The site considered here, on a PH domain-containing protein from Cellulophaga, mixes aromatic and aliphatic side chains with glutamates and an arginine on a helical surface. A binder must cover the nonpolar groups while leaving the charged ones access to water or a polar partner.

Target sequence: MNTKLFYNHEEDRSIMMKKDKEELRNWISNLEFIAEELGYLIEIESRIANQKTIKQELHNLQKENAEMVVEMRRYNNTTLGNLECDTVECDAFYLENHERKRNEYLAHIRKYRKTKTKTFSLILLKTA

Starting binder, a 94-residue miniprotein: MKRKKNISFFRQILKGIYGSSLVKSALSSFSGEIAELIESAYQAAMEALAEEADDEAIQSLIDILERKKRRVGNENAKNILQIFILLLKMAKHQ

Structure prediction before any mutation:
């Protein structure tokens, strides 16, 4: 039993949902930004570094990013857009699901930033 | 914002690529007309990536280089112009 959720206020839920919708909108915007950058990075890598390992990492990221855009848009349109909770159990399930998606998003962003840095390091080495 | 640092970074990459043995070897094999095209494209790209870069100026150069790339017949020259275009796109995207 989760004793921290003895009371459930409609106002608090409404504020939380609005904040989560704004957060999700920002995630989608950033993923679309990354999709454009990945297209450029893949072409630059192929023309300059042409390294099998980093090329595969970039293509894997491109696929993962595209899948995440679809997942987050679906989440926005189905769960987050239509959620009506009137129990503590429903609220807990939603909160856990949203936190899981946030962690997936953040892990993806960290992986992209690391791979982007690695790609440019290889480019600088090849042009030295 | 980090725009100034990022533009300087892409200018550095462009300079390194243009000075690479791959590009220099290709330049030595080009006709005078094609070599002049690539050298003028490089100078324009270096200017567009100047410290006070303007996104509209960068986009204008991208459009010019895309047209020149389509018209040049030499595949190595096309590849070099495409690399310049990609670096300009990355710089503008920052």
């Amino acid at each position: 039993m989760n004793t921290k959720l003895f009371y459930n206020h409609e106002e608090d839920r409404s504020i939380m949902m609005k904040k989560d919708k704004e957060e999700l909108r920002n995630w989608i915007s950033n993923l679309e930004f990354i999709a454009e950058e990945l297209g450029y990075l893949i072409e630059i890598e192929s023309r300059i570094a042409n390294q099998k390992t980093i090329k595969q990492e970039l293509h894997n990221l491109q696929k993962e990013n595209a899948e995440m855009v679809v997942e987050m848009r679906r989440y926005n349109n189905t769960t987050l857009g239509n959620l009506e909770c009137d129990t503590v159990e429903c609220d807990a399930f939603y909160l856990e699901n949203h936190e899981r998606k946030r962690n997936e998003y953040l892990a993806h962003i960290r992986k992209y930033r690391k791979t982007k840095t690695k790609t440019f390091s290889l480019i600088l080495l090849k042009t030295a | 914002m980090k725009r100034k640092k990022n533009i300087s970074f892409f200018r550095q990459i462009l300079k390194g690529i243009y000075g690479s043995s791959l590009v220099k070897s290709a330049l030595s094999s080009f006709s005078g007309e094609i070599a002049e095209l690539i050298e003028s494209a490089y100078q324009a790209a270096m200017e567009a990536l100047a410290e006070e870069a303007d996104d509209e100026a960068i986009q204008s150069l991208i459009d010019i280089l895309e047209r020149k790339k389509r018209r040049v017949g030499n595949e190595n020259a096309k590849n070099i112009l495409q690399i310049f275009i990609l670096l300009l796109k990355m710089a503008k995207h920052q």

All structures and outcomes described here are computed by a structural model and remain unverified by experiment.

Initially, binder helix 1 lies against target I48, F120 and L124, while helix 5 runs along the target from F33 to I48. Each mutant derives from the working design, the best sequence found so far. Mutated positions always belong to the binder, and target residues are labelled as such.

## Mutant 1

The mutations are Q to L at position 82, H to I at 93 and Q to S at 94. Q82 and Q94 hydrogen-bond to target E43 and E37 respectively, and H93 rests against target F33, E36, E37 and Y40. In this model, the set appears to weaken binding. No reliable pose emerges, though losing the glutamines' hydrogen bonds may contribute.

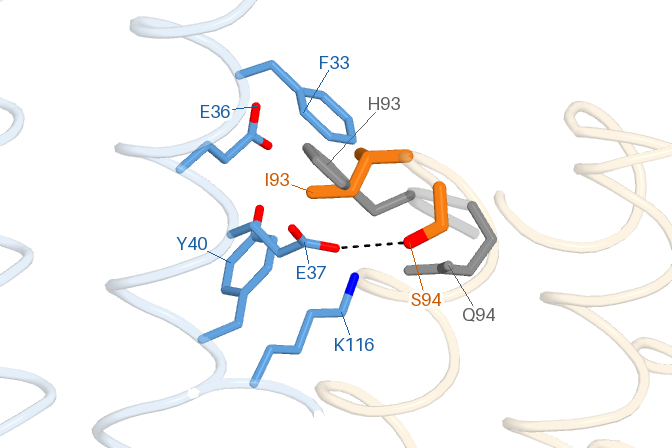
H to I at 93 and Q to S at 94 near target F33, E37 and Y40, with old side chains gray, new ones orange and target residues blue. Only one of the repeated predictions is pictured each time, with dashes for its possible hydrogen bonds; a bond that most other predictions lack is treated as absent in the text.

## Mutant 2

H to M at position 93 alone replaces the helix 5 residue facing target F33, E36, E37 and Y40. The result is probably a better binder, and it becomes the working design. M93 touches the same residues, so the gain may reflect a flexible, nonpolar chain fitting the aromatic rings better than histidine does.

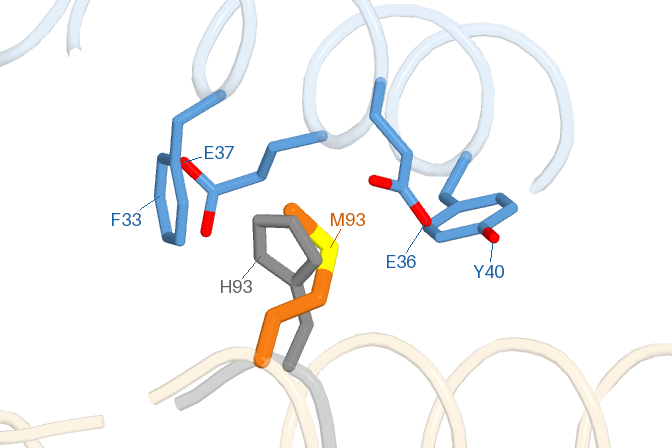
H to M at 93 beside target F33, E36, E37 and Y40.

## Mutant 3

This mutant combines F to W at position 9, F to Y at 10 and M to R at 90. All three original residues contact target F120, and M90 also meets target E37, Y40 and I44. Predicted engagement with the target fades sharply. The binder cannot be placed with confidence; bulkier rings and a new charge may suit this nonpolar cluster poorly.

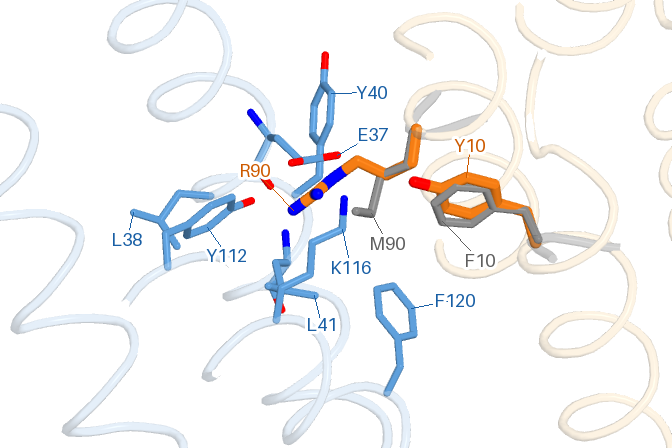
M to R at 90 and F to Y at 10, overlaid on the earlier pose near target Y40, L41 and F120.

## Mutant 4

Q to I at position 12 and G to S at 16 alter helix 1, while L to A at 86 alters helix 5. Q12 has no steady partner, G16 grazes target T127, and L86 contacts target Y40, E43 and I44. The set amounts to a predicted upgrade to binding, and all three mutations are retained.

S16 hydrogen-bonds to target T127, I12 brushes target L124, and A86 touches target I44. Binder L22 and L87 newly reach target I48 and I44 respectively. The smaller alanine may let the helices settle closer, although its effect cannot be separated from the others.

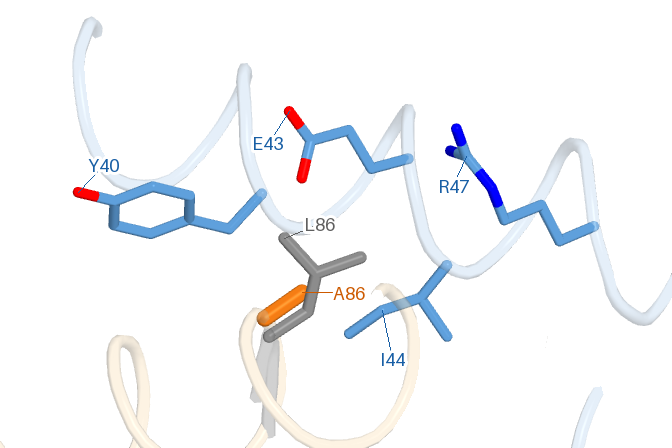
L to A at 86 beside target Y40, E43, I44 and R47.

## Mutant 5

The mutations are S to N at position 16, A to F at 86 and M to N at 93. S16 bonds to target T127, A86 touches target I44, and M93 covers the patch around target F33. Carrying them, the binder is expected to bind far worse than the working design. With no dependable pose, crowding at 86 and lost nonpolar contact at 93 remain conjectures.

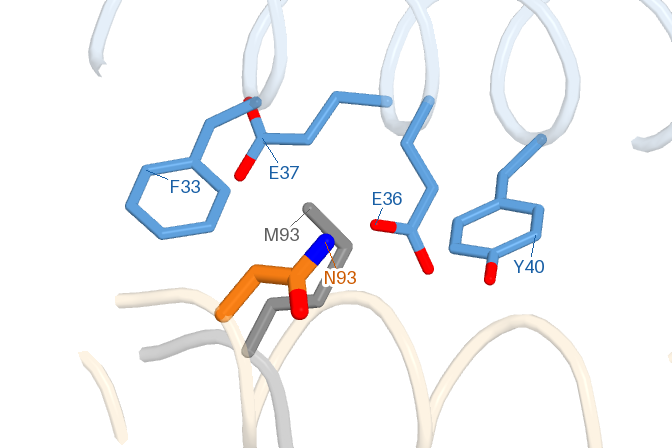
M to N at 93 near target F33, E36, E37 and Y40.

## Mutant 6

F to W at position 10, I to L at 13 and M to R at 93 come together. F10 and I13 share target F120, I13 also reaches target L124, and M93 lies by target F33 and Y40. In this model, binding appears much poorer, and the pose is unresolved. Any attraction between arginine and the nearby target glutamates seems insufficient to offset the altered packing.

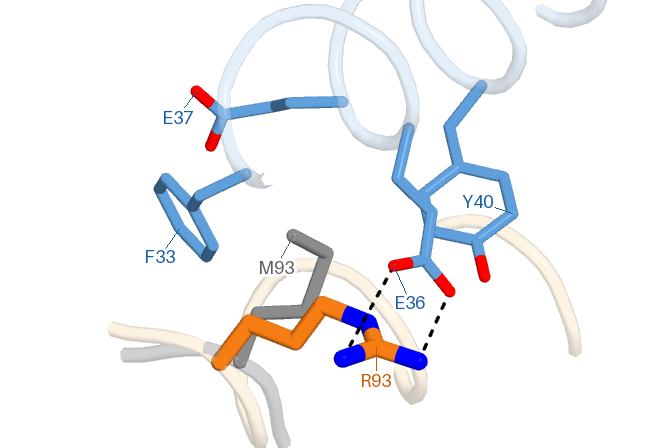
M to R at 93 near target F33, E36, E37 and Y40.

## Mutant 7

This mutant carries A to I at position 86, K to G at 89 and Q to V at 94. The original residues contact target I44, Y40 and E37 respectively. It is probably a far worse binder, and no convincing complex is predicted. Glycine may destabilize helix 5, while branched isoleucine may fit poorly at 86.

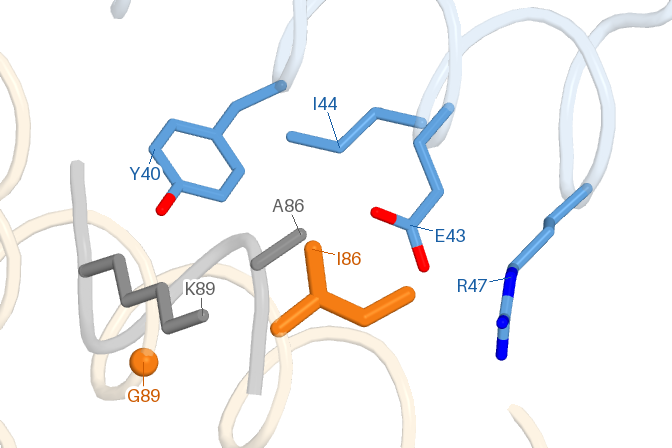
A to I at 86 and K to G at 89 beside target Y40, E43, I44 and R47.

## Mutant 8

S to T at position 20 adds a methyl group to a loop residue resting on target T127. Engagement is predicted to weaken. T20 only skims target I48, K126 and T127, and binder F10 loses contact with target F120. The branched side chain may therefore shift the binder enough to disturb packing elsewhere.

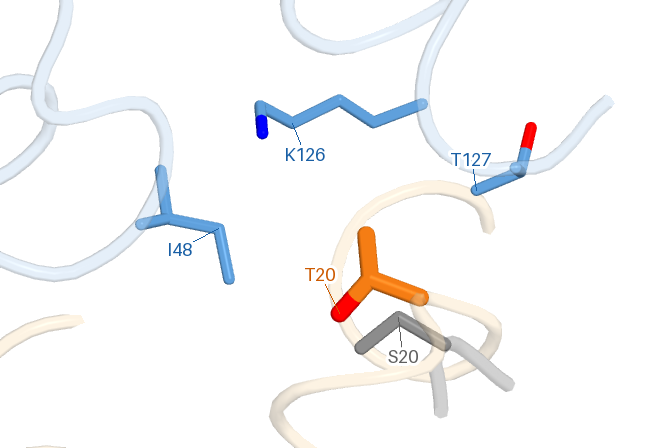
S to T at 20 near target I48, K126 and T127.

## Mutant 9

The mutations are F to M at position 9, I to F at 17 and Q to R at 94. F9 contacts target F120, I17 sits against target I48 and I123, and Q94 bonds to target E37. Together they represent a large downgrade in modelled binding. The pose is uncertain, although an aromatic ring may be too large for the space at 17.

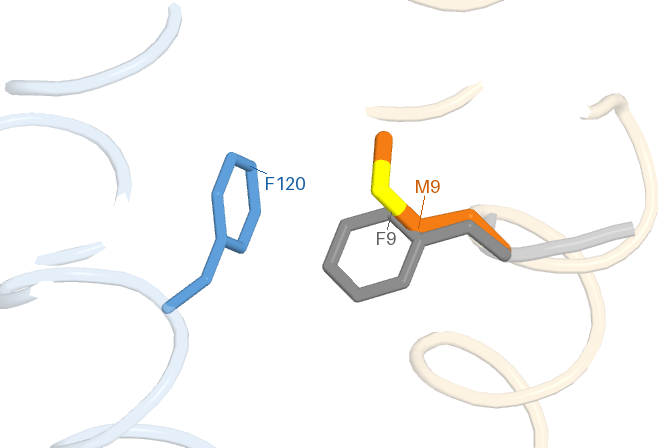
F to M at 9, overlaid on the earlier pose beside target F120.

## Mutant 10

I to V at position 12, K to V at 89 and M to I at 93 are combined. I12 brushes target L124, while K89 and M93 both lie against target Y40. With these mutations, the binder is predicted to bind far worse than the working design.

V12 has no steady contact, and V89 keeps target Y40 while I93 loses it. Binder L22 leaves target I48, although Q94 gains a hydrogen bond to target K116. Isoleucine, also present at 93 in mutant 1, may lack methionine's reach.

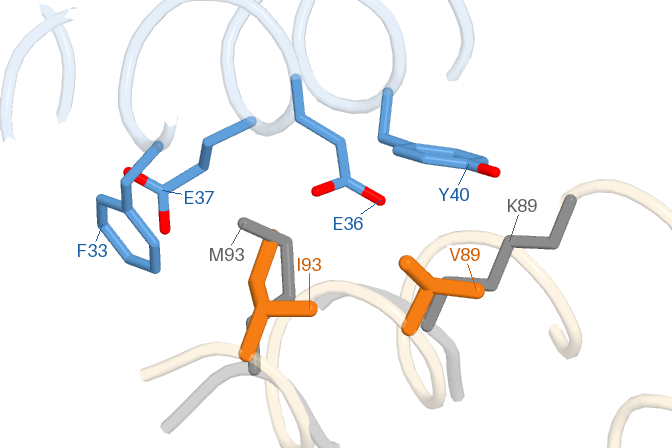
M to I at 93 and K to V at 89 near target F33, E36, E37 and Y40.

## Mutant 11

K to R at position 4 changes a helix 1 residue with no persistent target contact. In this model, binding appears no better or worse, and the mutation is not kept. R4 also lacks a partner, as might be expected for a charge-preserving exchange outside the interface. Binder N79 gains packing against target R47 without evident benefit.

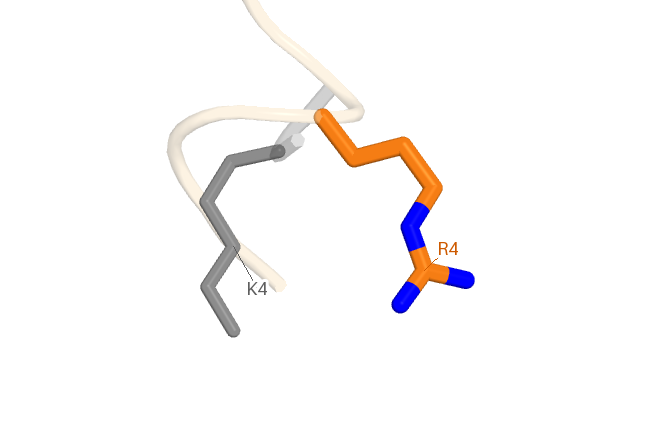
K to R at 4, with no target residue close enough to be drawn.

## Mutant 12

F to H at position 10 replaces a ring that lies against target F120. The product is probably a much worse binder. H10 makes no steady contact, binder L22 loses target I48, and binder N79 loses its hydrogen bond to target R47. This isolated mutation suggests that the nonpolar phenyl ring helps seat the wider interface.

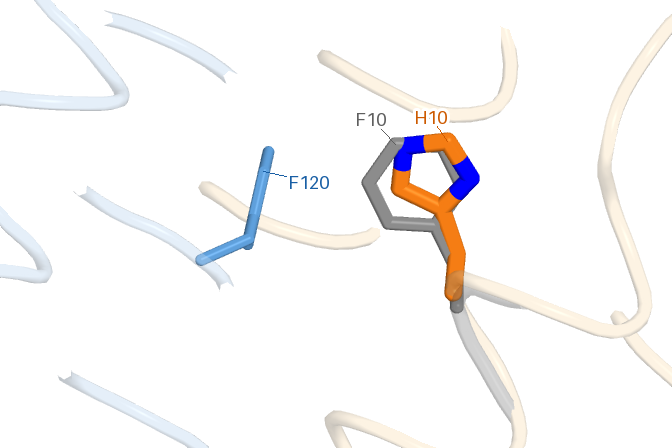
F to H at 10 beside target F120.

## Mutant 13

This mutant has F to L at position 9, F to V at 10 and A to M at 86. Both phenylalanines contact target F120, and A86 touches target I44. Computed engagement falls steeply.

L9 keeps target F120, V10 disengages, and M86 spans target Y40, E43 and I44. Binder I13 gains target I123, but binder L22 and I83 lose target I48, and Q82 loses its bond to target E43. Bulk at 86 may hold the helices apart, compounding the loss of F10.

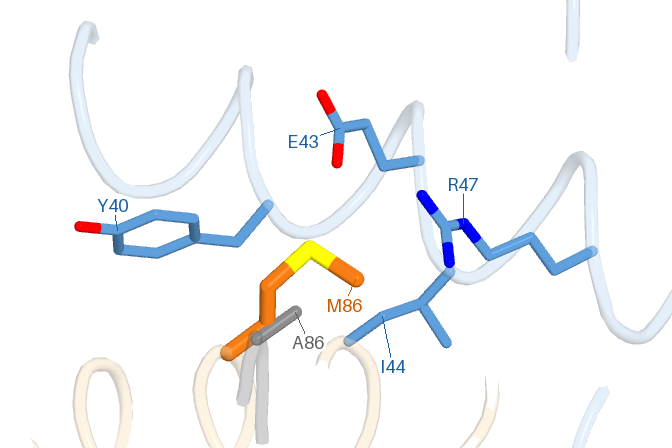
A to M at 86 beside target Y40, E43, I44 and R47.

## Mutant 14

The mutations are I to V at position 17, S to L at 20 and N to H at 79. I17 contacts target I48 and I123, S20 touches target T127, and N79 hydrogen-bonds to target R47. The prediction is a major downgrade to binding, with no trustworthy pose. As in mutant 8, enlarging residue 20 may contribute.

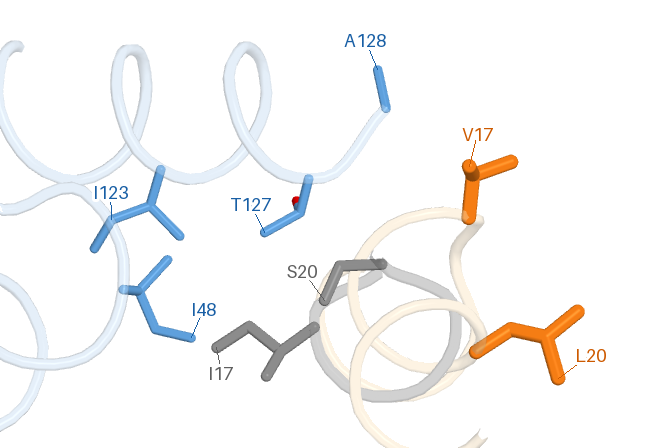
I to V at 17 and S to L at 20, overlaid on the earlier pose near target I48, I123 and T127.

## Mutant 15

I to T at position 17, N to Q at 79 and M to W at 93 alter residues facing target I48, R47 and the F33 patch respectively. Carrying them, the binder is expected to bind much more weakly than the working design. Its placement is undetermined; added polarity at 17 and excess bulk at 93 are both plausible causes.

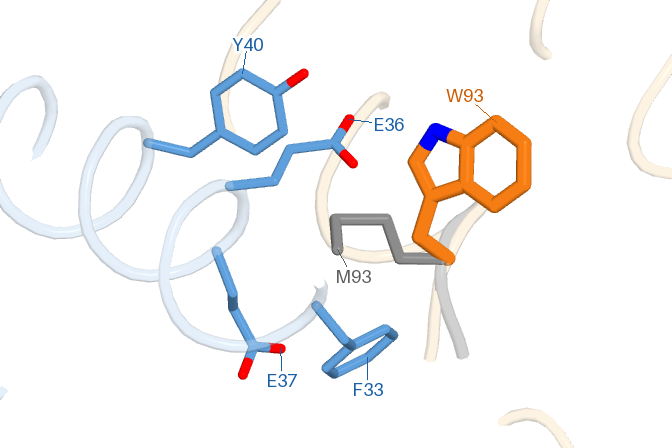
M to W at 93, overlaid on the earlier pose near target F33, E36, E37 and Y40.

## Mutant 16

This mutant combines I to F at position 7, F to T at 9 and Q to A at 82. I7 has no steady partner, F9 contacts target F120, and Q82 bonds to target E43 while touching target R47. In this model, the combination appears to impair binding.

Neither F7 nor T9 holds a contact, and A82 retains only target R47. Binder L22 leaves target I48, and binder N79 and Q94 lose their hydrogen bonds. Removing both a ring and a polar link probably loosens the interface.

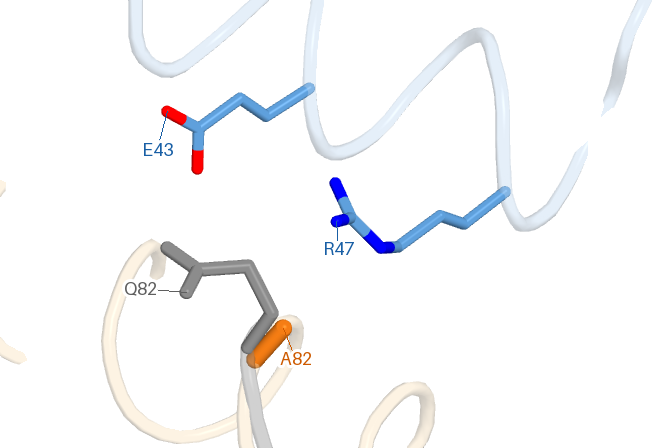
Q to A at 82 beside target E43 and R47.

## Mutant 17

The mutations are I to L at position 12, M to R at 90 and Q to R at 94. I12 grazes target L124, M90 nestles among target E37, Y40, L41 and F120, and Q94 bonds to target E37. This is probably a far poorer binder, and it has no reliable pose. As in mutant 3, burying a charge at 90 may be costly.

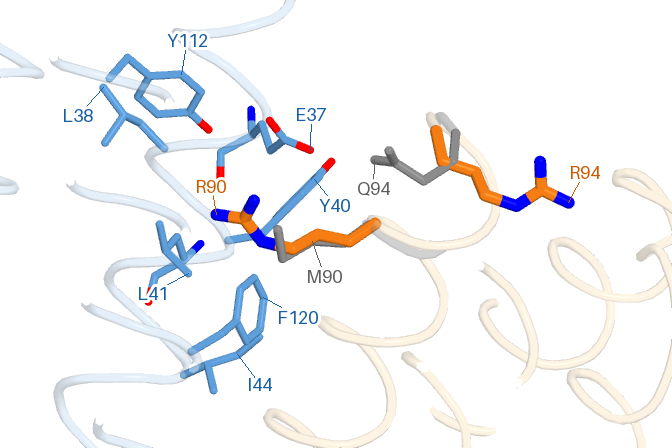
M to R at 90 and Q to R at 94, overlaid on the earlier pose near target E37, Y40, L41 and F120.

## Mutant 18

L to M at position 22 and K to Q at 24 alter helix 2, and E to K at 47 alters helix 3. Only L22 has a steady partner, target I48. Predicted engagement strengthens, and this mutant becomes the working design. M22 still contacts target I48, while binder Q24 and K47 have no steady partners, so these contacts do not explain the gain.

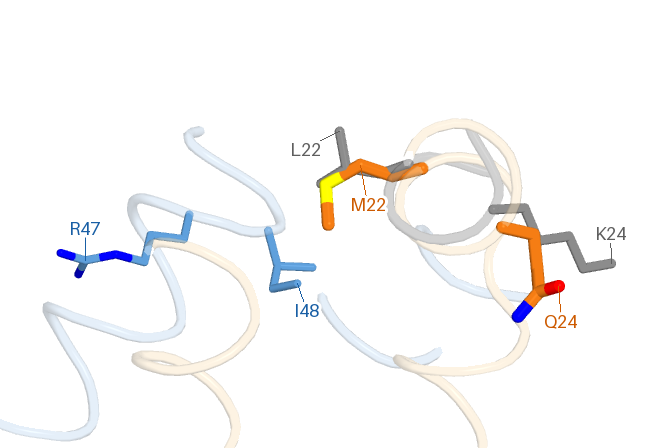
L to M at 22 and K to Q at 24, shown with target R47 and I48.

## The final design

Mutant 18 is the best design overall, with a confidently modelled interface and far better predicted binding than the start. It carries I12, S16, M22, Q24, K47, A86 and M93.

Final sequence: MKRKKNISFFRIILKSIYGSSMVQSALSSFSGEIAELIESAYQAAMKALAEEADDEAIQSLIDILERKKRRVGNENAKNILQIFIALLKMAKMQ

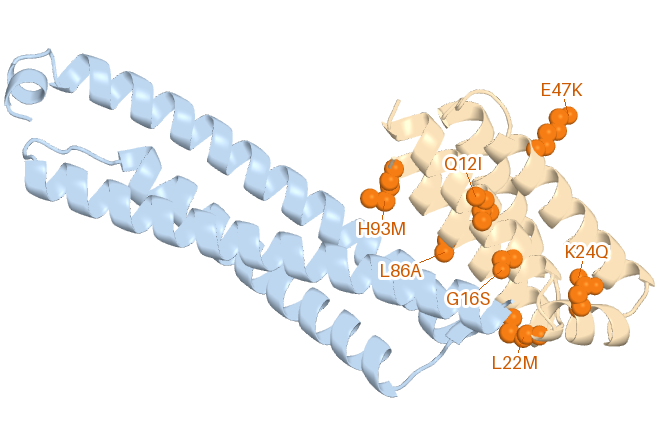
The whole final complex, with the target pale blue, the binder pale orange and side chains that differ from the start as orange spheres.

## What the predictions favor

The predictions favor a nonpolar core in which binder F9, F10, I13 and M90 surround target F120, and binder I17, M22 and I83 cover target I48. Single mutations support phenylalanine over histidine at 10 and methionine over histidine at 93, where a flexible chain meets target F33 and Y40. A small residue seems preferable at 86, which joins binder L87 against target I44, although that evidence comes only from combined mutations.

Around this core, the favored design keeps hydrogen bonds from binder S16, Q82 and Q94 to target T127, E43 and E37 respectively. Binder K89 lies along target Y40, and serine suits position 20 better than threonine.

The models argue against replacing F10 or enlarging residue 20. Less certainly, because other mutations accompany them, they disfavor replacing F9 or I17, adding bulk at 86, placing arginine at 90, and exchanging M93 for a branched, polar, charged or large aromatic side chain.